Target, the co-chaperone DjlA N-terminal domain-containing protein from Hyalangium: MTDSPGLESRFYIEVLKLLLQVITSDDQIAPEELTHFSTVARRWNVPASEADVLMERLKQGQPLPAPDMGLLRSRPQDVMEAARTLVGVDQRIDAEELNMLVQIRELLGI

Starting binder, a nanobody (VHH): QVQLVEYGGGSVQAGGYLRLSCVASGSTISSYRMGWYRQAPGKERELVASIRKSGKTFYADSVKGRFTISRDNAKNTVYLQMNSLKPEDTAVYYCAAKKGLFSLDYYWGQGTQVTVSS

Predicted structure:
Amino acid sequence: MTDSPGLESRFYIEVLKLLLQVITSDDQIAPEELTHFSTVARRWNVPASEADVLMERLKQGQPLPAPDMGLLRSRPQDVMEAARTLVGVDQRIDAEELNMLVQIRELLGI
Amino acid sequence: QVQLVEYGGGSVQAGGYLRLSCVASGSTISSYRMGWYRQAPGKERELVASIRKSGKTFYADSVKGRFTISRDNAKNTVYLQMNSLKPEDTAVYYCAAKKGLFSLDYYWGQGTQVTVSS
């Protein structure tokens, strides 16, 4: 199961789909959030073209494509690590942000 | 650039109630996620309640069922109705605004003291 460069990139594309849906489900997204999400996507080696599609849909209030939950559930601890990175857990986070991480865990069945 | 001012703090006996108001100026709150935080002496500031642009709410476990957050975008005001107050609710209460879940800037009010005596 060695990941090719495209396979790991595909995993993080699906991570972004899930996390951004949960994070932005009934909020407008701020420009600084888009910048932050794009920076994290680049660190995960997600191609800019793929990340830009997701960010543009968020800007327009359009639904994101459905994530591949089978893939995400096959690597649930990696999804949780990515979630903590995206929300900035190494900084102080509030109880509402922690509750969102719990929701993601529940979606993953862990 | 939103400026926030809290009103409605004071002293009350346990079991009592207070209603806090947070009046915003400089920008409309309709585009902000709003929240109430509190900080007791010697403790870290903690989220009490938040309300999203959609009206969806979140409450800390310690206040669920007793506190209600609401927003009136036409009056540019957020409220915190605090019922069944306990001495443990004694704190400075702060109103906060941010545009998204982890926006870089919070806008904070100066705070209002709530004191609940037994």
């Amino acid at each position: 199961m060695t990941d090719s460069p495209g396979l790991e990139s595909r995993f993080y594309i699906e991570v972004l789909k899930l996390l951004l849906q949960v994070i932005t489900s009934d909020d407008q997204i701020a420009p600084e959030e888009l910048t932050h999400f794009s920076t994290v996507a680049r660190r995960w080696n997600v191609p800019a073209s793929e990340a830009d599609v997701l960010m543009e849909r968020l800007k327009q209030g359009q639904p994101l494509p459905a994530p591949d939950m089978g893939l995400l559930r096959s690597r649930p601890q990696d999804v949780m690590e990515a979630a903590r990175t995206l929300v900035g857990v190494d900084q102080r986070i509030d109880a509402e942000e922690l509750n969102m991480l719990v929701q993601i865990r529940e979606l993953l069945g862990i | 650039q939103v400026q926030l001012v809290e009103y409605g703090g004071g002293s009350v006996q346990a079991g009592g109630y207070l209603r806090l108001s947070c009046v915003a100026s400089g920008s409309t709150i309709s585009s902000y996620r709003m929240g109430w935080y509190r900080q007791a002496p010697g403790k870290e500031r903690e989220l009490v309640a938040s309300i999203r642009k959609s009206g969806k709410t979140f409450y800390a476990d310690s206040v669920k069922g007793r506190f209600t957050i609401s927003r009136d975008n036409a009056k540019n005001t957020v409220y915190l109705q605090m019922n069944s107050l306990k001495p443990e609710d004694t704190a400075v209460y702060y109103c906060a605004a941010k545009k998204g879940l982890f926006s870089l800037d919070y806008y904070w009010g100066q705070g209002t003291q709530v004191t609940v005596s037994s």

The site on the target combines acidic residues (Asp26, Asp27, Glu32, Glu33, Asp94, Glu96, Glu97) with nonpolar ones (Ile23, Phe37, Val87, Val89, Met100). Numbering is sequential along each chain and follows no antibody scheme. All structures and outcomes here are computed predictions, untested by experiment. Each step mutates the reference, the best binder so far.

## Step 1

The mutations are p.Arg33Tyr + p.Phe58His + p.Leu101Ser. Binder Arg33 (CDR1) forms salt bridges with target Asp27 and Glu96, and Phe58 (CDR2) lies against target Ala95, Glu96 and Asn99. Leu101 (CDR3) rests on target Ile23 and Glu97, its backbone hydrogen-bonded to Glu33.

The set seems to hurt predicted binding, and no reliable pose emerges. Making two hydrophobic contacts smaller and more polar may be the cost.

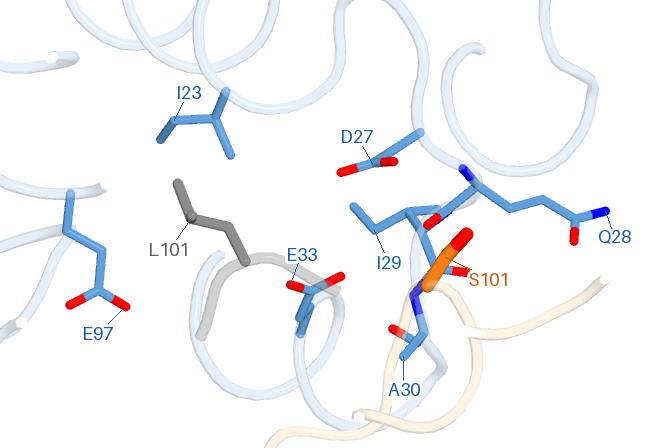
Mutation p.Leu101Ser overlaid on the reference pose near Ile23, Glu33 and Glu97, with the old side chain gray, the new one orange and target residues blue. Dashes in these pictures mark polar contacts in a single prediction; the text goes by what most predictions agree on, which may be fewer bonds.

## Step 2

In p.Arg52Pro + p.Gly100Arg + p.Leu101Gly + p.Tyr106Asn, CDR2 gives up Arg52, which contacts target Asp27 and pairs with Asp26 and Glu96. Leu101 also goes, along with Gly100, which grazes target Glu33, and Tyr106, which grazes Asp94 and Glu97.

The binder is predicted to be less sticky, and its placement is uncertain. Proline cannot make arginine's salt bridges, nor can glycine supply leucine's packing.

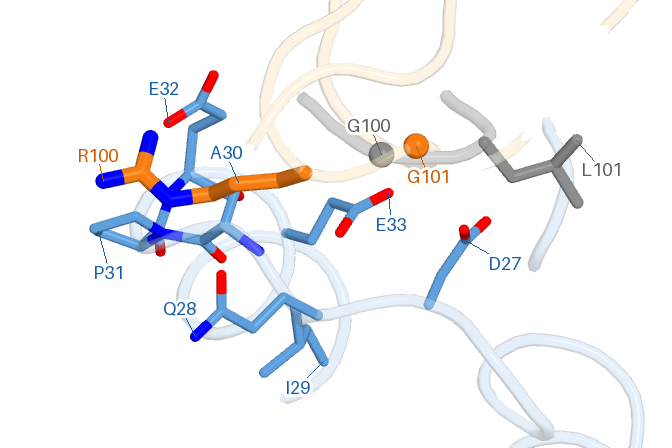
Mutations p.Gly100Arg + p.Leu101Gly on the reference pose, beside target Ala30, Glu32 and Glu33.

## Step 3

Next is p.Ser31Ala + p.Arg52His + p.Leu101Ile. Binder Ser31 has no lasting contact, while Arg52 bridges two target carboxylates and Leu101 meets target Ile23.

The predicted verdict is an impaired binder with no settled pose. Histidine is shorter than arginine and mostly neutral, so it probably cannot span the two acids.

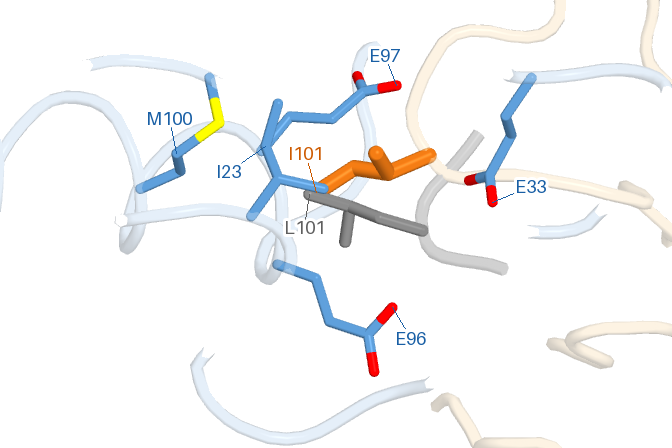
Mutation p.Leu101Ile with target Ile23, Glu97 and Met100.

## Step 4

This step tries p.Phe58Tyr + p.Leu101His + p.Leu104Tyr. Binder Phe58 covers target Ala95 to Asn99, Leu101 sits on Ile23 and Glu97, and Leu104 only brushes Glu32.

The modelled interaction is undermined, leaving no dependable pose. Each new side chain adds a polar group, which could be costly where the old one is buried.

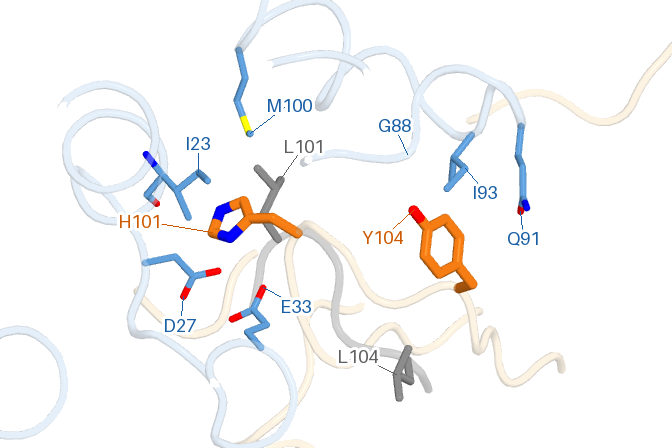
Mutations p.Leu101His + p.Leu104Tyr with target Ile23, Asp27 and Glu33.

## Step 5

The set p.Phe58Ile + p.Gly100Ala + p.Leu104Thr + p.Tyr106Trp replaces the ring lying on target Ala95, Glu96 and Asn99, plus three CDR3 residues at the fringe of the interface.

This is probably a worse binder, and the model cannot place it firmly. Isoleucine lacks the ring's flat face, and alanine may restrict a turn that glycine allows.

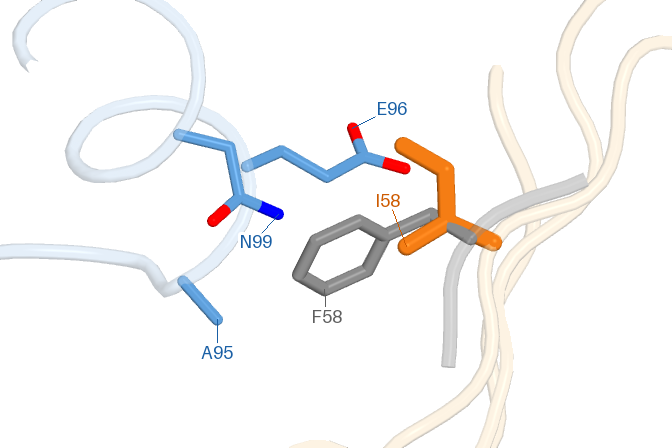
Mutation p.Phe58Ile with target Ala95, Glu96 and Asn99.

## Step 6

In p.Lys53Ser + p.Leu101Arg + p.Phe102Arg, binder Lys53 starts out hydrogen-bonded to the backbone of target Gln28. Leu101 and Phe102 share target Ile23, and Phe102 also reaches His36 and Phe37.

Predicted binding suffers, and no clear pose remains. Although the target is acidic, this patch is largely nonpolar and probably a poor home for two charges.

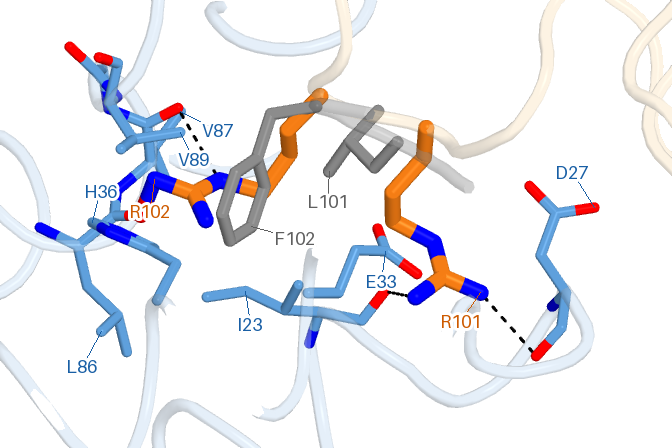
Mutations p.Leu101Arg + p.Phe102Arg with target Ile23, His36 and Val87.

## Step 7

Here p.Arg33Glu + p.Lys56His + p.Phe58Gly alters the binder's partner for target Asp27 and Glu96, a lysine resting on Asp26, and the ring over Ala95.

The variant is computed to be less sticky and has no trustworthy pose. Glutamate likely repels the acids that arginine attracts, while glycine removes the ring's packing altogether.

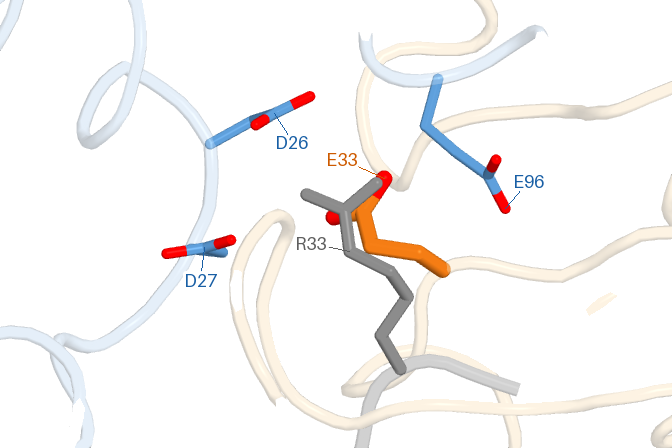
Mutation p.Arg33Glu with target Asp26, Asp27 and Glu96.

## Step 8

The mutations p.Gly100Asn + p.Ser103Asn + p.Tyr106Ala affect only light CDR3 contacts: Gly100 with target Glu33, Ser103 with Glu32, and Tyr106 with Asp94 and Glu97.

The prediction is an impaired binder, without a defined pose. Such faint contacts do not explain the loss, though the loop's shape may change.

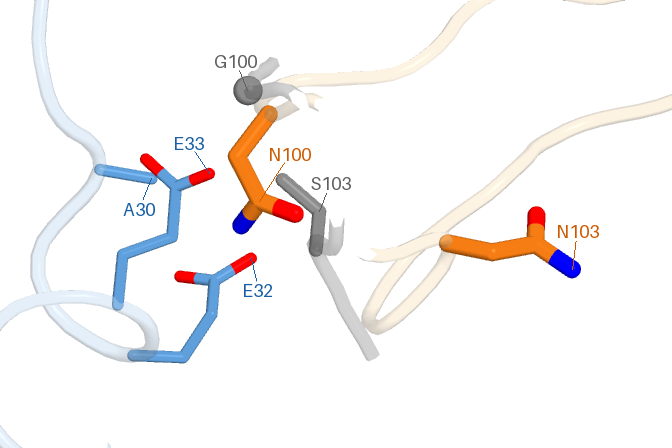
Mutations p.Ser103Asn + p.Gly100Asn on the reference pose, near target Ala30, Glu32 and Glu33.

## Step 9

With p.Arg33Leu + p.Ser54Asn + p.Ser103Lys + p.Leu104Tyr, the main contacts involved are Arg33's salt bridges to target Asp27 and Glu96. Binder Ser54 skims target Asp26, and Ser103 and Leu104 skim Glu32.

The predicted interaction weakens, and the pose is unresolved. Leucine offers the acids neither charge nor a hydrogen bond, and the larger CDR3 residues may crowd the loop.

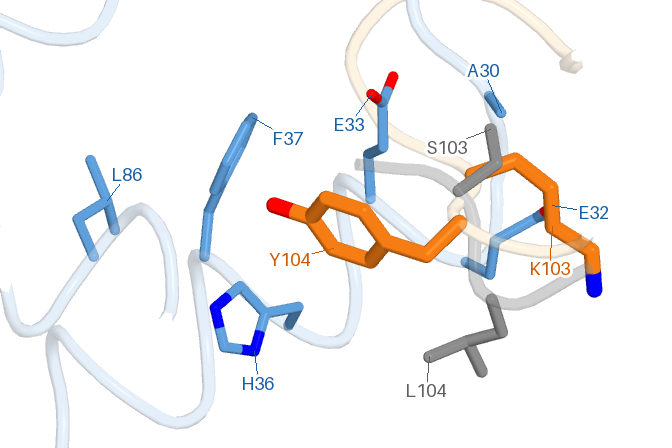
Mutations p.Leu104Tyr + p.Ser103Lys on the reference pose, near target Glu32, Glu33 and His36.

## Step 10

The set p.Lys99Glu + p.Leu104Pro + p.Tyr106Ala again concerns marginal CDR3 contacts: Lys99 with target Ala30, Leu104 with Glu32, and Tyr106 with Asp94 and Glu97.

This is probably a better binder by prediction, and it becomes the reference. Binder Glu99 and Pro104 both settle against target Glu32, Ala106 makes no lasting contact, and Arg33 gains a salt bridge to target Asp94. Proline may stiffen the loop in a useful shape. Glu99 brings like charges together, so the gain need not come from every mutation.

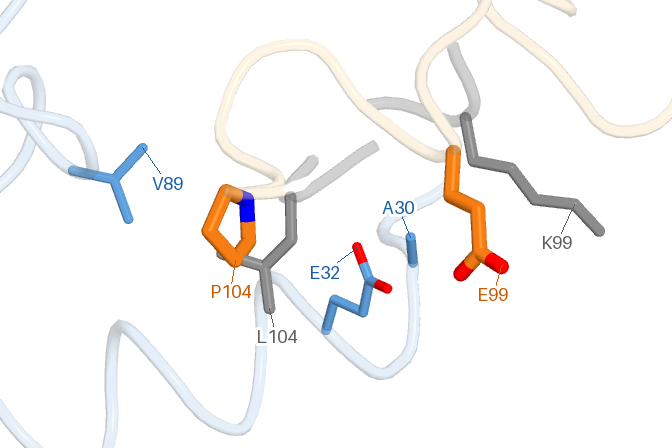
Mutations p.Lys99Glu + p.Leu104Pro with target Ala30, Glu32 and Val89.

## Step 11

The mutations are p.Lys53His + p.Lys56Glu + p.Ser103Arg + p.Asp105His. In the new reference, Lys53 touches target Asp27 and bonds to the Gln28 backbone, and Lys56 pairs with target Asp26. Binder Ser103 hydrogen-bonds to target Glu32, with binder Asp105 close to that same acid.

The set seems to hurt predicted binding badly, and no convincing pose is found. Glu56 would face a like charge, and arginine may be too long to replace serine's bond.

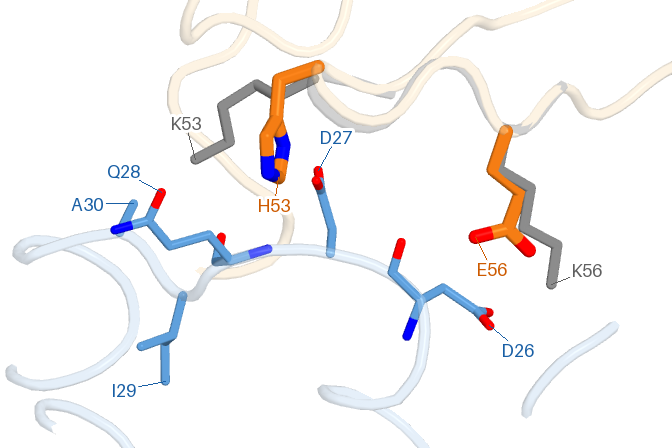
Mutations p.Lys53His + p.Lys56Glu on the reference pose, beside target Asp26, Asp27 and Gln28.

## Step 12

In p.Arg52Asn + p.Phe58Tyr + p.Ser103Gln, the old residues supply salt bridges to target Asp26 and Glu96, packing around Ala95, and a hydrogen bond to Glu32, respectively.

The binder is modelled as far less sticky, with no firm placement. Short, neutral asparagine is probably a poor substitute for arginine between two acids.

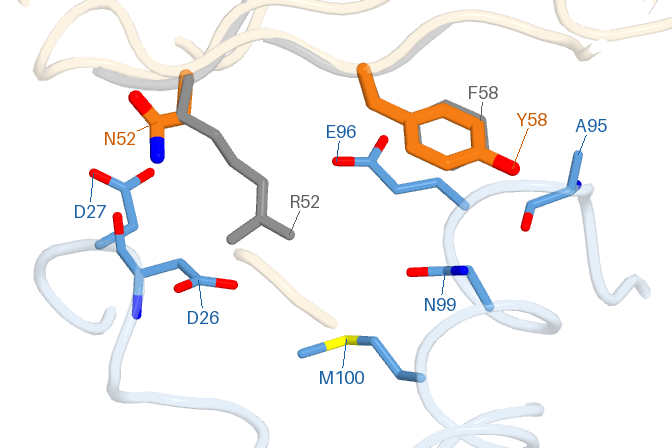
Mutations p.Arg52Asn + p.Phe58Tyr on the reference pose, near target Asp26, Glu96 and Asn99.

## Step 13

Next comes p.Arg52Met + p.Leu101Lys + p.Phe102Lys. Binder Arg52 holds its two acids, Leu101 now lies on target Glu96 and Glu97, and Phe102 nestles among target Ile23, Glu33, Phe37, Val87 and Met100. Both CDR3 residues bond to Glu33 through their backbones.

The computed verdict is a severely impaired binder with an uncertain pose. The set likely removes charge where it pairs well and adds it where it would be buried.

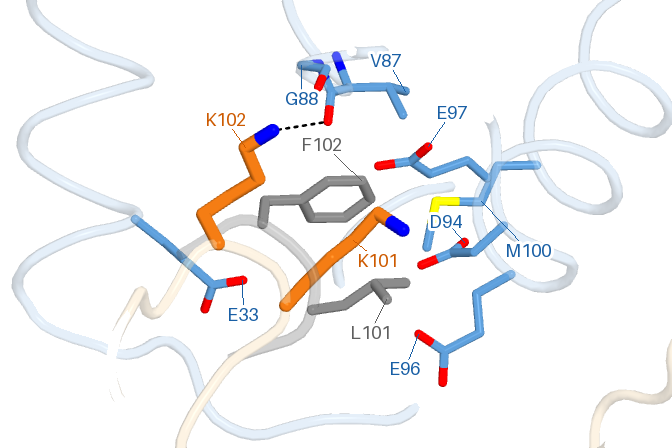
Mutations p.Phe102Lys + p.Leu101Lys with target Glu33, Val87 and Met100.

## Step 14

The set p.Ser50Thr + p.Arg52Gly + p.Gly100Lys + p.Asp105Ser changes two partners of target Glu96: Ser50, which hydrogen-bonds to it, and Arg52. Binder Gly100 grazes target Ala30 and Glu33, and Asp105 sits near Glu32.

The predicted interaction is heavily undermined, and no reliable pose survives. Losing Arg52's salt bridges plausibly outweighs any relief of repulsion at position 105.

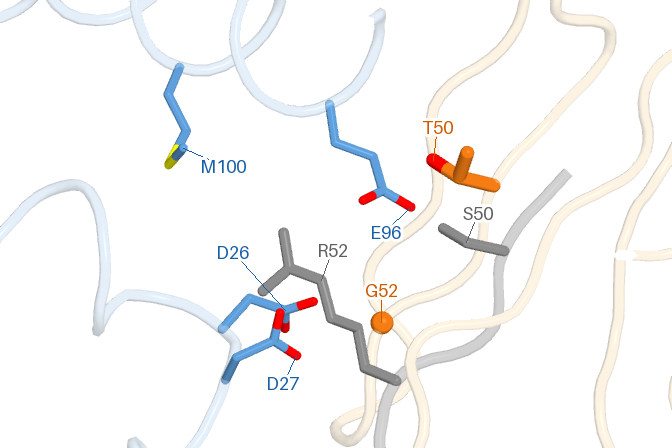
Mutations p.Arg52Gly + p.Ser50Thr with target Asp26, Asp27 and Glu96.

## Step 15

Here p.Phe58Ile + p.Leu101Ile + p.Phe102Tyr + p.Asp105Asn alters the binder's hydrophobic contacts around target Ala95, Glu97 and Phe37, plus the acid beside target Glu32.

The model rates this a much worse binder and cannot settle on a pose. The changes look mild, but isoleucine branches near the backbone and tyrosine adds a hydroxyl, either of which could spoil a close fit.

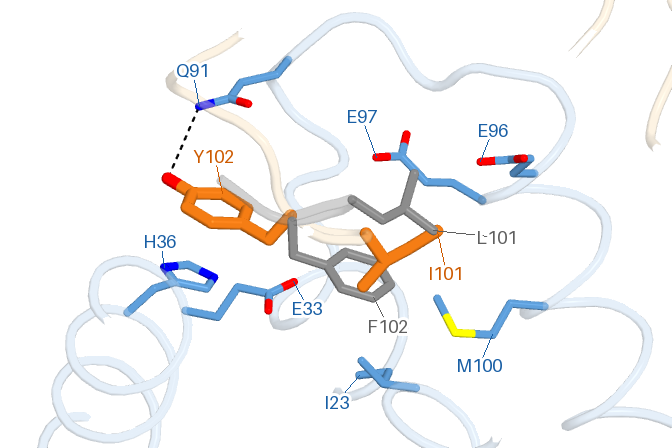
Mutations p.Phe102Tyr + p.Leu101Ile with target Ile23, His36 and Met100.

## Step 16

In p.Phe58Tyr + p.Gly100Ile + p.Leu101Pro + p.Phe102Arg, the ring over target Ala95 changes along with the CDR3 tip, which bonds to target Glu33 and covers Ile23 and Phe37.

Predicted binding drops sharply, with no clear pose. Proline has no backbone NH to offer Glu33, and arginine probably suits the nonpolar patch poorly.

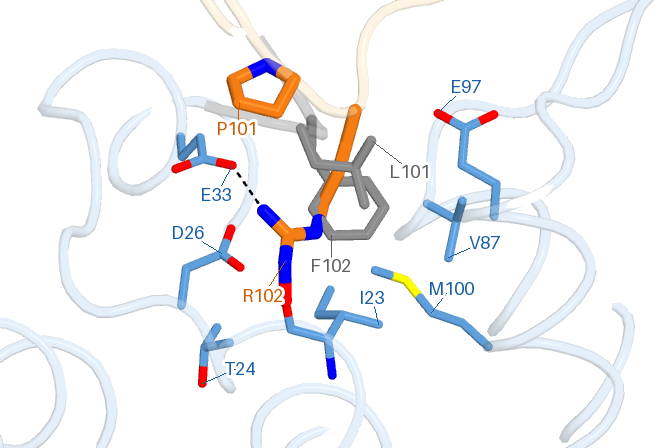
Mutations p.Phe102Arg + p.Leu101Pro with target Ile23, Glu33 and Val87.

## Step 17

The mutations are p.Ile29Val + p.Lys53Arg + p.Phe102Leu. Binder Ile29 has no lasting contact, Lys53 meets target Asp27 and the Gln28 backbone, and Phe102 occupies the patch around target Ile23 and Phe37.

The binder is predicted to be stickier and takes over as the reference. Arg53 keeps the Gln28 bond, adds a salt bridge to target Asp27 and touches Ala30. Leu102 retains most of the ring's contacts and the backbone bond, trading target Met100 for Glu97, while Val29 stays clear of the target. Preserving each residue's character while adjusting its shape may explain the gain.

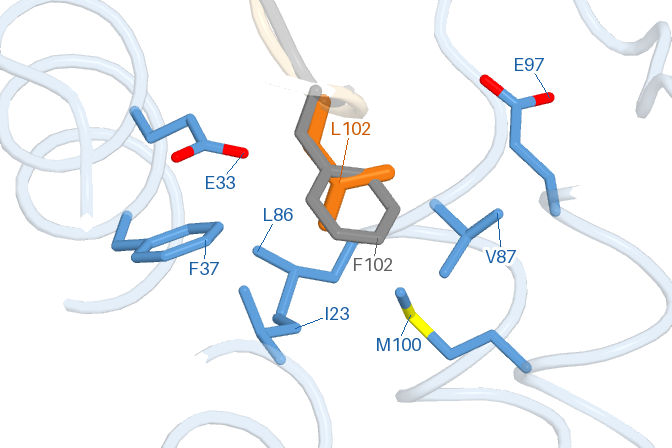
Mutation p.Phe102Leu with target Ile23, Phe37 and Val87.

## Step 18

This step tries p.Arg33Tyr + p.Met34Ile + p.Lys56Tyr + p.Asp105Ser. Binder Arg33 now pairs only with target Glu96, and Lys56 with Asp26. Met34 has no lasting contact, and Asp105 remains near target Glu32.

The predicted verdict is an improved binder, which becomes the reference. Tyr33 lies against target Glu96 and hydrogen-bonds to it, Tyr56 rests on Asp26, and Ile34 stays off the interface. Ser105 bonds to target Glu32 through both side chain and backbone.

Elsewhere, binder Arg45 gains a backbone bond to target Arg92, Arg53 leans on Gln28, and Glu99 swaps its packing on Glu32 for a bond to that residue's backbone. Binder Tyr37 loses its bond to target Asp94, and Lys98 its salt bridge to Glu97.

Replacing repulsion with hydrogen bonds at Glu32 plausibly helps. Tyr33 and Ser105 also appear in the losing sets of steps 1 and 14, so their value likely depends on the rest of the binder.

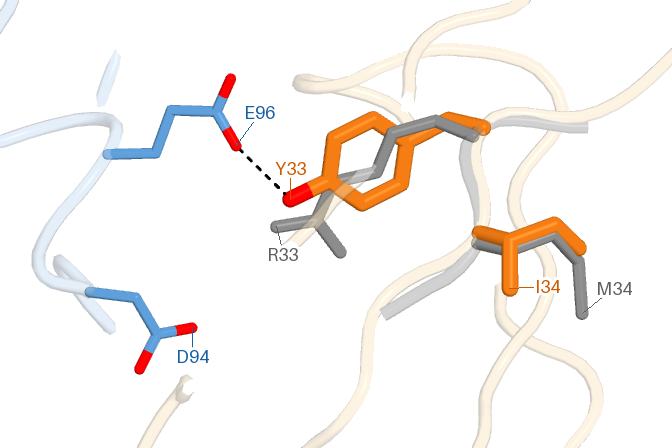
Mutations p.Arg33Tyr + p.Met34Ile with target Asp94 and Glu96.

## Step 19

In p.Arg53Phe + p.Phe58Lys + p.Leu101His, binder Arg53 starts out bonded to the target Gln28 backbone. Phe58 covers target Ala95, Glu96 and Asn99, and Leu101 rests on Glu96 and Met100 while bonding to Glu33.

The modelled interaction is greatly undermined, with no dependable pose. Phenylalanine's ring cannot make arginine's hydrogen bond, and two hydrophobic contacts turn polar, so all three may contribute.

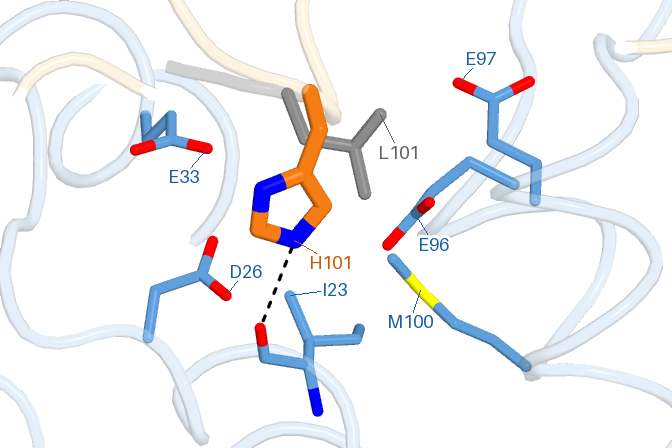
Mutation p.Leu101His with target Glu33, Glu96 and Met100.

## Best design and what the predictions favor

The best design carries the mutations of steps 10, 17 and 18. It is predicted to bind far better than the starting nanobody, although confidence in its interface is only moderate.

Its sequence: QVQLVEYGGGSVQAGGYLRLSCVASGSTVSSYYIGWYRQAPGKERELVASIRRSGYTFYADSVKGRFTISRDNAKNTVYLQMNSLKPEDTAVYYCAAKEGLLSPSAYWGQGTQVTVSS

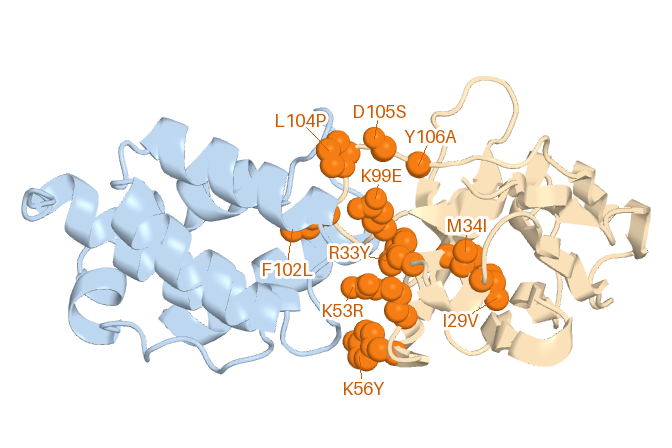
The final complex, with the target pale blue, the binder pale orange and side chains that differ from the start as orange spheres.

Because mutations always come in groups, no single one is proven responsible. Against the target's acids, the predictions favor binder Arg52 spanning Asp26 and Glu96, with Ser50 and Tyr33 hydrogen-bonding to Glu96. Binder Arg53 suits the target Gln28 backbone, and Tyr56 can cover Asp26 without a charge. In the framework, Leu47 rests on target Asp94 and Glu96, while Glu44 and Arg45 engage target Arg92.

The favored hydrophobic contacts are binder Phe58 over target Ala95, Glu96 and Asn99, Leu101 on Glu96 and Met100, and Leu102 among Ile23, Phe37, Val87 and Val89. The backbones of both leucines bond to target Glu33. Around target Glu32, the predictions favor compact residues: binder Ser103, Pro104 and Ser105.

Every set that replaces binder Arg52, Phe58, Gly100, Leu101 or Ser103 fares worse in prediction, as does every set with a charged or hydroxyl-bearing residue at 102. Above all, the predictions argue against putting positive charge on the CDR3 tip simply because the target is acidic.